# Mutations in a minibinder against enamine deaminase RidA

The binder covered a largely helical surface of enamine deaminase RidA, along with an adjoining loop. This surface mixed exposed hydrophobic side chains with acidic and polar ones, and the 79-residue minibinder met it with beta strands and loops. All structures and binding outcomes described here were computed, not measured.

Target sequence: MSIKFCNPKNVPMPAAGYSNLAIIPANRRLLVLAGQIGNIMNGDILDGIEAQYHQALDNINSIVLSEGGTFKDVARITIFLTEKPDNALIKKSNKHYFSEQPPAMSWIYVSELFRPDVKVEIEAIAAVN

Starting binder sequence: GRLRVRGHDFDLEAFADADGRSRLEVEADDRTKVSASLLFKDEDGDPVFNLRVIAKNNKLLFIVDVDRDGRILERTDVD

Predicted starting complex, target first:
Amino acid sequence: MSIKFCNPKNVPMPAAGYSNLAIIPANRRLLVLAGQIGNIMNGDILDGIEAQYHQALDNINSIVLSEGGTFKDVARITIFLTEKPDNALIKKSNKHYFSEQPPAMSWIYVSELFRPDVKVEIEAIAAVN
Amino acid sequence: GRLRVRGHDFDLEAFADADGRSRLEVEADDRTKVSASLLFKDEDGDPVFNLRVIAKNNKLLFIVDVDRDGRILERTDVD
Repeated sequence: MSIKFCNPKNVPMPAAGYSNLAIIPANRRLLVLAGQIGNIMNGDILDGIEAQYHQALDNINSIVLSEGGTFKDVARITIFLTEKPDNALIKKSNKHYFSEQPPAMSWIYVSELFRPDVKVEIEAIAAVN
Repeated sequence: GRLRVRGHDFDLEAFADADGRSRLEVEADDRTKVSASLLFKDEDGDPVFNLRVIAKNNKLLFIVDVDRDGRILERTDVD
């Protein structure tokens, strides 16, 4: 049984491409991910916040796949950014990973992350069988 | 398989690892690096891989989604 994503009628509709609510069915294994950054397997961090954003989503996808899930099983992500990205590129990255029903989300600008070259960090909660 | 995109050649080999998970090994030319990952499996169990093609200075150049045979399903130019 999959996560149900919905926008309850008693609250305003989302202001962007996220869901207001993700409902996790009973008896699912909860996956609590460390914040993912824009690094590839050799440890290199990609240049530019948009590339890092795409790579961080890919790292989340890979973790969820390792436990038998897909990105549909990501209930929420929290996105921390150090600068404003190009929205068109962000939307393309989201289209690569998100299903028609996007996760619950928070989009937060911060002054810095744990290293100066890290421009984005994304934590996620997923639920799989 | 073999893939040529934007003047770059890639040798691709899809396989299942010890846990039965789909993986794609990619050999890029000496001008680029490639990071490859499973994007999803479709209803028939066929994998779709996302390839990030990266310059030596870690600048992302383009993204291609490919099937197990290296056929391009989608390309996004980033640079």

Each trial mutated the best binder so far, called the parent, and was compared with it.

## Trial 1: I to V at position 63, V to F at position 78

Binder I63, in strand 6, lay against target H54, while binder V78, in the terminal loop, had no steady contact. The pair was predicted to be beneficial and formed the new parent. V63 reached target H54 and H96, and F78 met target H54 and L89. Binder K59 and T76 also gained contacts with target D47 and K92, respectively. Added nonpolar contact around H54 may have helped, though neither mutation was isolated.

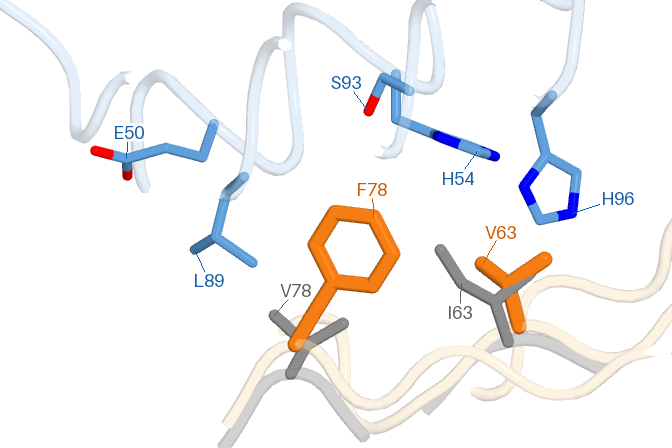
I to V at position 63 and V to F at position 78 near target H54, L89 and H96, with old side chains gray, new ones orange and target residues blue. Here and below, any dashes link polar atoms that lie close in one sampled model; the description keeps to bonds found in a majority of the models.

## Trial 2: R to Q at position 21, D to E at position 77

Binder R21, in strand 3, grazed target S66, and binder D77, in strand 7, grazed target L89 and K92. These mutations were predicted to be neutral, and the parent was kept. Both new side chains remained marginal, which probably explained the tolerance, although binder K59 lost its salt bridge to target D47.

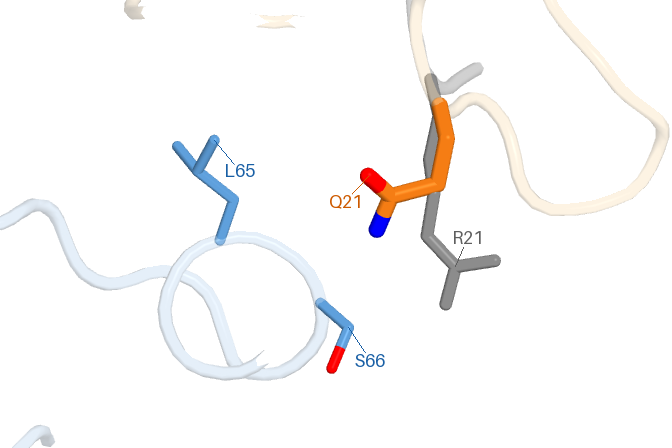
R to Q at position 21, with target L65 and S66.

## Trial 3: S to P at position 22, N to L at position 58, I to V at position 72

Binder S22 and I72 had no steady target contacts. Binder N58, in a loop, rested on target D44 and L46 and made a backbone-to-backbone hydrogen bond with D47. Computed binding went up, and all three mutations were carried forward. L58 kept the same contacts, while P22 and V72 gained none. Leucine plausibly suited target L46 better, but the other mutations could have contributed through the fold.

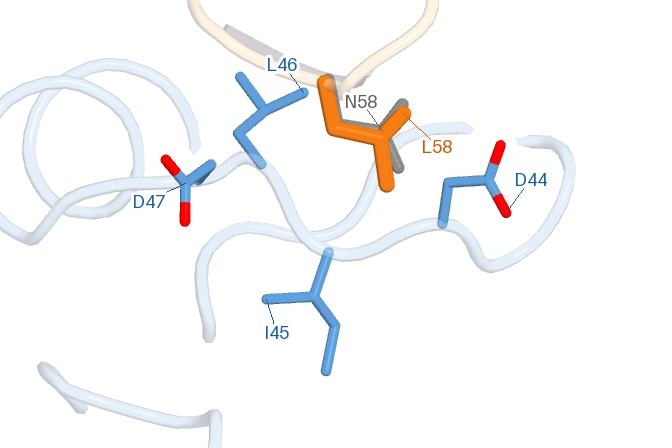
N to L at position 58, with target D44, L46 and D47.

## Trial 4: N to F at position 50

Binder N50, in strand 5, hydrogen-bonded to target Y97. The mutation was predicted to be strongly deleterious, leaving no reliable binding geometry. The large ring may have crowded this part of the interface.

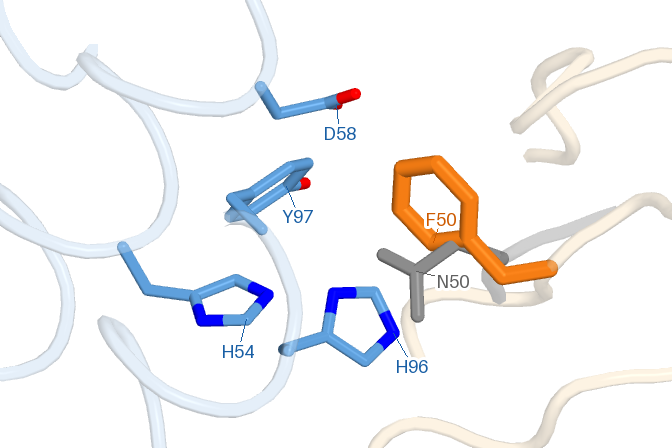
N to F at position 50, with target H96 and Y97.

## Trial 5: A to L at position 16, L to D at position 58, F to V at position 78

Binder A16 lacked steady contacts, L58 lay against target D44 and L46, and F78 met target H54 and L89. The variant was far inferior by the score and could not be placed reliably. An aspartate near target D44 and D47 might have been repelled, but the other mutations confounded this reading.

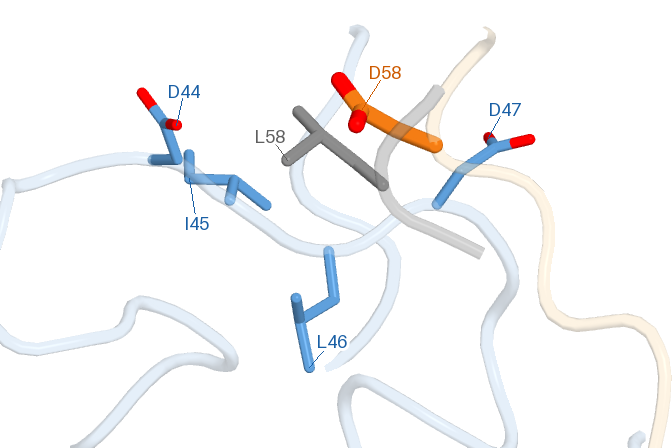
L to D at position 58, with target D44, L46 and D47.

## Trial 6: L to F at position 60, D to N at position 65

Binder L60, in a loop, touched target A51, and binder D65, in strand 6, hydrogen-bonded to target H96. Computed binding went down. F60 spread across target L46, A51 and H54, but N65 only brushed H96, and binder S35 lost target I40. These losses may have outweighed the ring's broader contact and new contacts elsewhere, including a salt bridge from binder E74 to target K95.

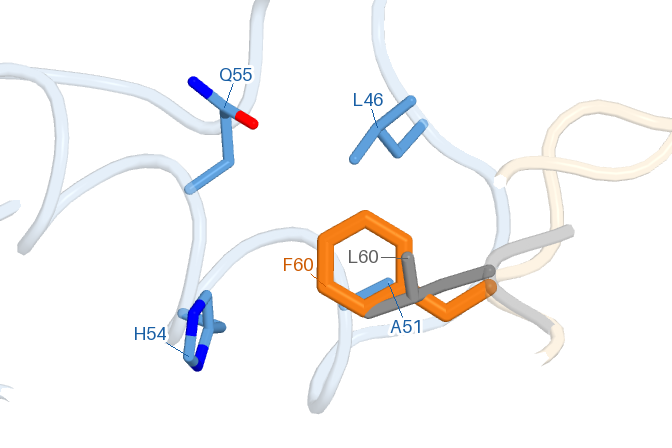
L to F at position 60, with target L46, A51 and H54.

## Trial 7: D to L at position 65

This mutation replaced only the binder carboxylate that hydrogen-bonded to target H96. It was predicted to be severely damaging, with no dependable complex. Leucine cannot make that bond, suggesting that the histidine needed a polar partner.

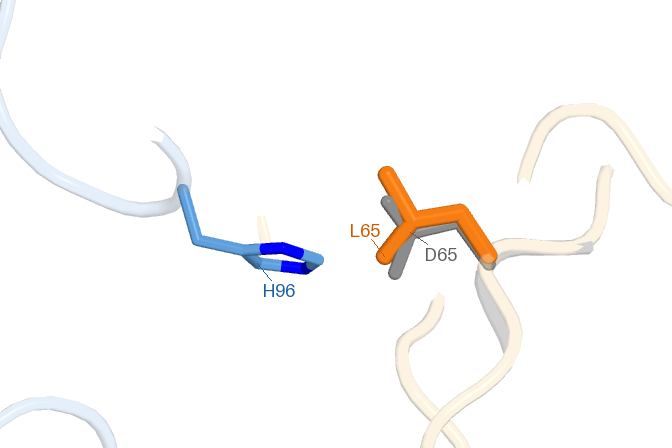
D to L at position 65 near target H96, with the variant laid onto the parent's pose.

## Trial 8: S to N at position 35, K to Q at position 59, V to A at position 63

Binder S35, in strand 4, touched target I40. Binder K59 formed a salt bridge with target D47, and binder V63 contacted target H54 and H96. Computed binding fell sharply, and the binder's placement became uncertain. Lost charge, reduced packing at position 63 or crowding at position 35 could each have contributed.

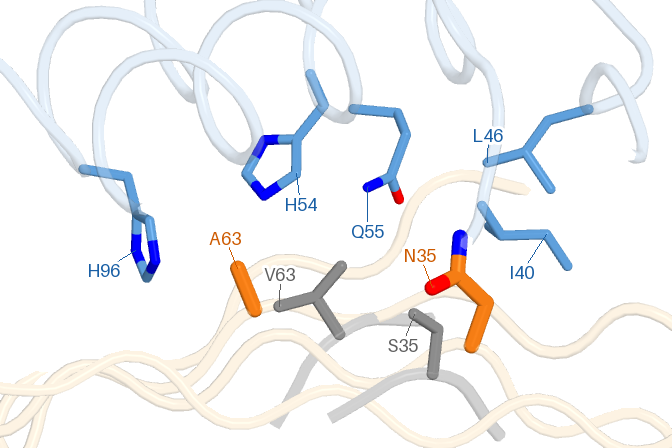
V to A at position 63 and S to N at position 35, with target I40, H54 and H96.

## Trial 9: T to V at position 76, F to L at position 78

Binder T76, in strand 7, rested on target K92, and binder F78 on target H54 and L89. The pair was predicted to be tolerated but did not replace the parent. V76 retained K92, while L78 contacted H54 and K92. An aromatic ring therefore seemed dispensable at position 78, at least alongside V76.

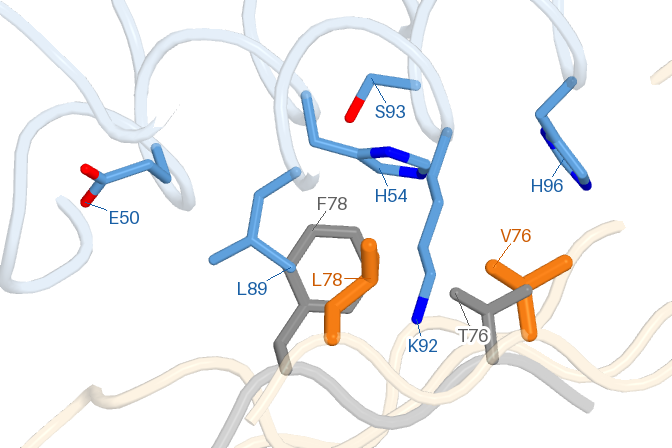
F to L at position 78 and T to V at position 76, with target H54, L89 and K92.

## Trial 10: N to L at position 50

Binder N50, the hydrogen-bond partner of target Y97, was replaced with a hydrophobic residue. The result was far inferior by the score and had no trustworthy orientation. As with phenylalanine, nonpolar bulk appeared to fit poorly here.

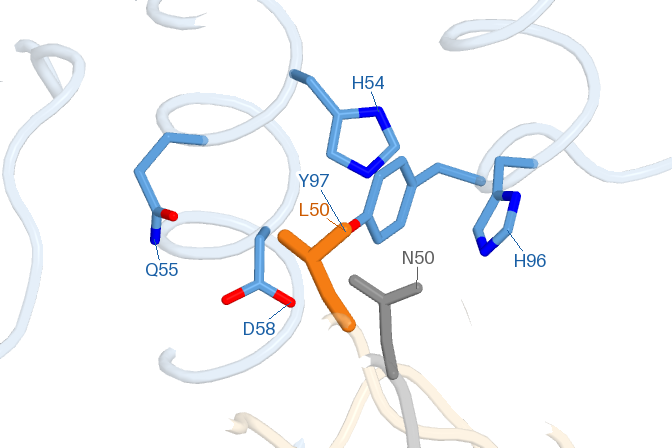
N to L at position 50 near target H96 and Y97, with the variant laid onto the parent's pose.

## Trial 11: L to A at position 39, L to F at position 58

Binder L39, in strand 4, lay against target Y97 and made a backbone hydrogen bond to N61. Binder L58 covered target D44 and L46. The combination was predicted to be highly deleterious, and no convincing complex emerged. Alanine may have left a gap beside Y97, or phenylalanine may have fitted the target loop poorly.

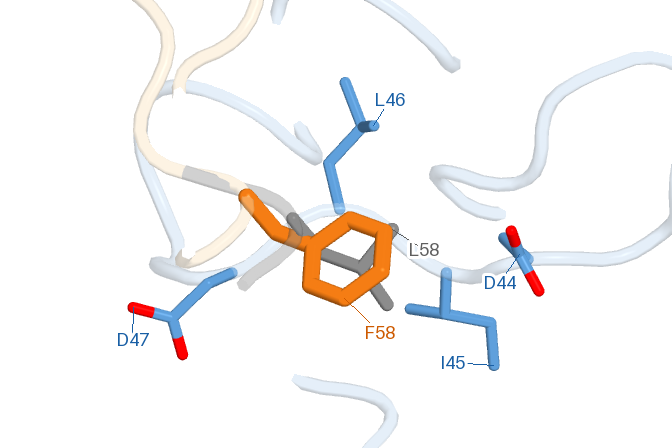
L to F at position 58, with target D44, L46 and D47.

## Trial 12: R to E at position 52

Binder R52, in strand 5, contacted target H54, hydrogen-bonded to Q55 and formed a salt bridge with D58. Computed binding dropped steeply, with no reliable placement. The charge reversal probably turned attraction to target D58 into repulsion.

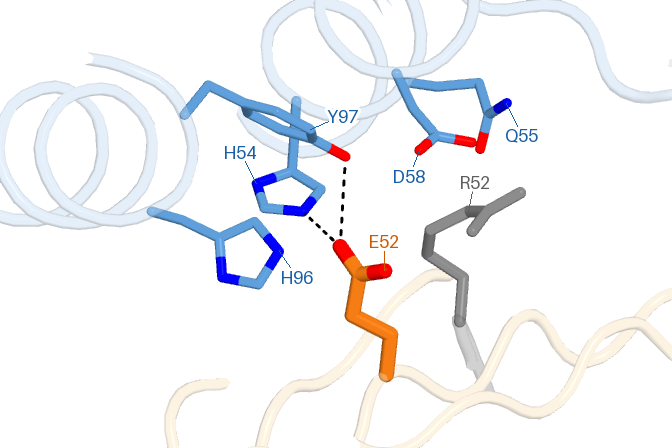
R to E at position 52, with target H54, Q55 and D58.

## Trial 13: L to G at position 58

Binder L58 combined contacts to target D44 and L46 with a backbone bond to D47. Removing its side chain was predicted to be very damaging. G58 kept only the backbone bond, and small gains elsewhere did not compensate. Lost packing and greater loop flexibility were likely causes.

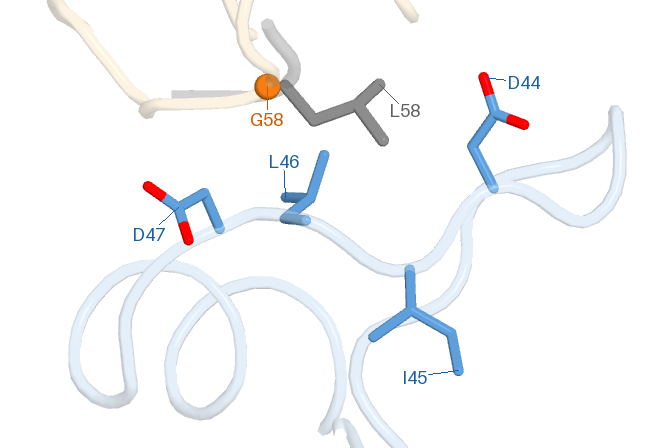
L to G at position 58, with target D44, L46 and D47.

## Trial 14: L to Y at position 39, D to N at position 77

Binder L39 touched target Y97 and bonded through its backbone to N61, while binder D77 skimmed target L89 and K92. The variant was inferior by the score. Y39 contacted target N61 and Y97 and hydrogen-bonded to the H96 backbone, but the N61 bond disappeared, as did the contact between binder S35 and target I40. N77 stayed marginal. Tyrosine may have displaced strand 4.

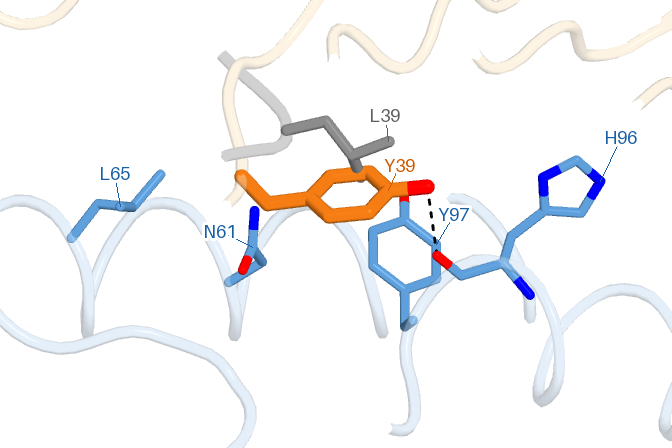
L to Y at position 39, with target N61, H96 and Y97.

## Trial 15: S to A at position 35, R to F at position 52, F to A at position 78

Binder S35 touched target I40, R52 engaged target H54, Q55 and D58, and F78 met target H54 and L89. Together, the mutations were predicted to be strongly deleterious, leaving the binding mode unresolved. Losing the arginine's polar bonds was a plausible cause, though not separable from the two truncations.

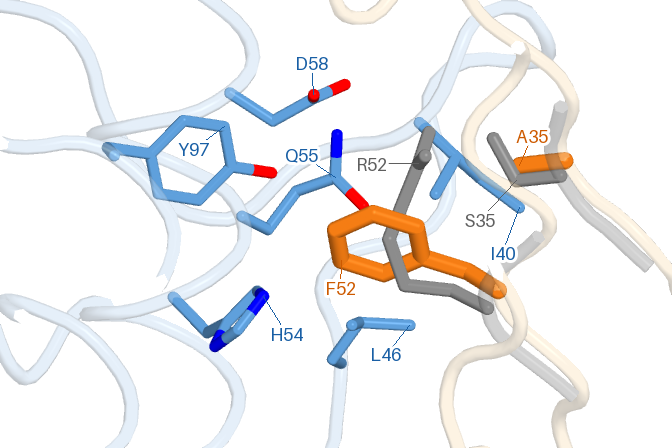
R to F at position 52 and S to A at position 35, with target I40, Q55 and D58.

## Trial 16: R to K at position 21, L to Y at position 39, F to W at position 78

In this parent, binder R21 hydrogen-bonded to the target S66 backbone, L39 engaged target N61 and Y97, and F78 touched target H54 and L89. Computed binding went far down, and no credible arrangement was found. Two enlarged side chains may have crowded the interface, but no single cause was established.

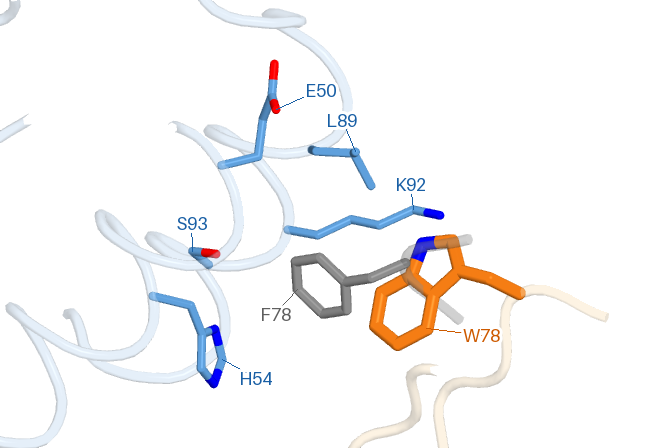
F to W at position 78 near target H54, L89 and K92, with the variant laid onto the parent's pose.

## Trial 17: L to W at position 60

Binder L60 sat against target A51. Tryptophan was predicted to be severely damaging, and the complex became ill-defined. The indole was probably too large for the space beside this helix.

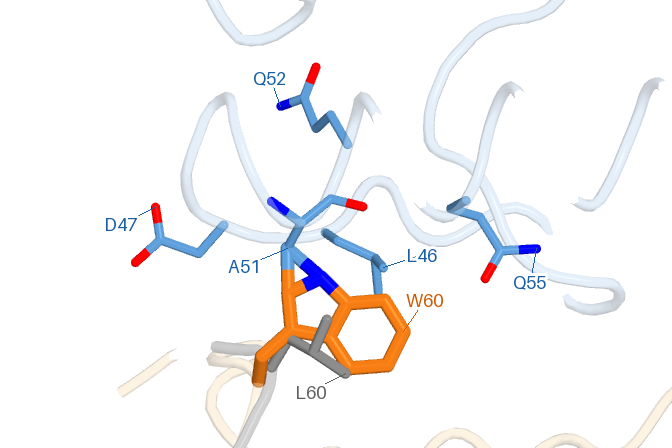
L to W at position 60, with target L46, A51 and Q55.

## Trial 18: N to S at position 50

Binder N50, hydrogen-bonded to target Y97, was shortened to serine. This was predicted to be highly advantageous, and the variant became the parent. S50 lacked the Y97 bond and only grazed target H96. Binder L60 gained contact with target H54, D65 settled against H96, and D77 made a backbone hydrogen bond to K92, although F78 lost L89. Given the phenylalanine and leucine results, a smaller residue probably let the surfaces seat more closely.

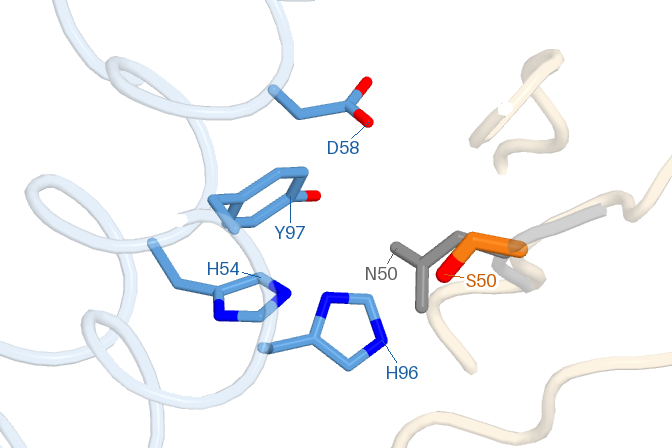
N to S at position 50, with target H96 and Y97.

## Trial 19: L to I at position 58

Binder L58, resting on target D44 and L46, was exchanged for its isomer. The variant was far inferior by the score. I58 kept L46 and the backbone bond to target D47 but lost D44, and binder K59 lost its contact and salt bridge with D47. Branching close to the backbone may have distorted the loop.

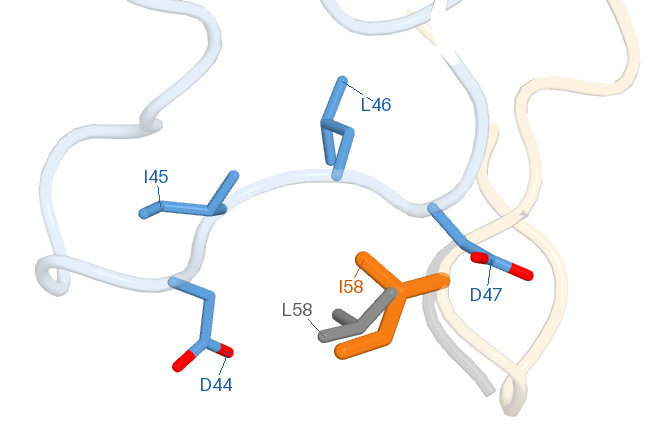
L to I at position 58, with target D44, L46 and D47.

## The best design

The trial 18 variant was the best overall, far superior to the start by the score and with a confidently predicted interface. It carried P22, S50, L58, V63, V72 and F78.

Final binder sequence: GRLRVRGHDFDLEAFADADGRPRLEVEADDRTKVSASLLFKDEDGDPVFSLRVIAKNLKLLFVVDVDRDGRVLERTDFD

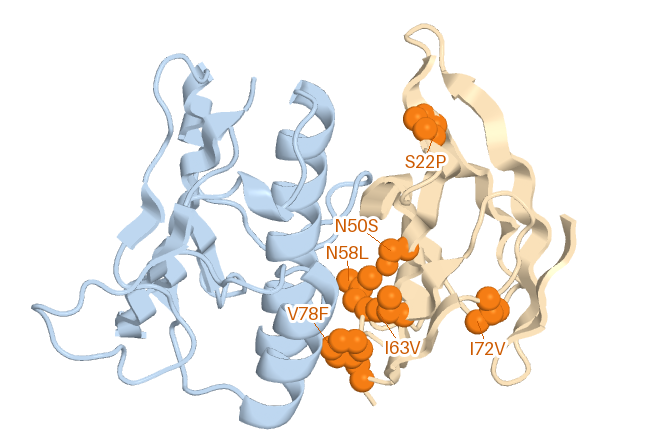
The final complex, with the target pale blue, the binder pale orange and side chains that differ from the start as orange spheres.

## What the predictions favored

On the target helices, the predictions favored binder R52 against target Q55 and D58, binder D65 against target H96, and a small serine at binder position 50. Moderately sized hydrophobic residues surrounded these: binder L39 on target H96 and Y97, L60 on A51 and H54, V63 on H54 and H96, and phenylalanine or leucine at position 78 on H54.

At the target loop, they favored an exact fit, with binder L58 on target D44 and L46 and its backbone bonded to D47. Binder K33 and K59 complemented those two aspartates, and binder I54 covered target I40 and L46, although these three were never tested alone.

The predictions disfavored nonpolar bulk at binder position 50, charge reversal at 52, glycine or isoleucine at 58, tryptophan at 60 and leucine at 65. Tyrosine at 39 was also suspect, though it was tried only in combination.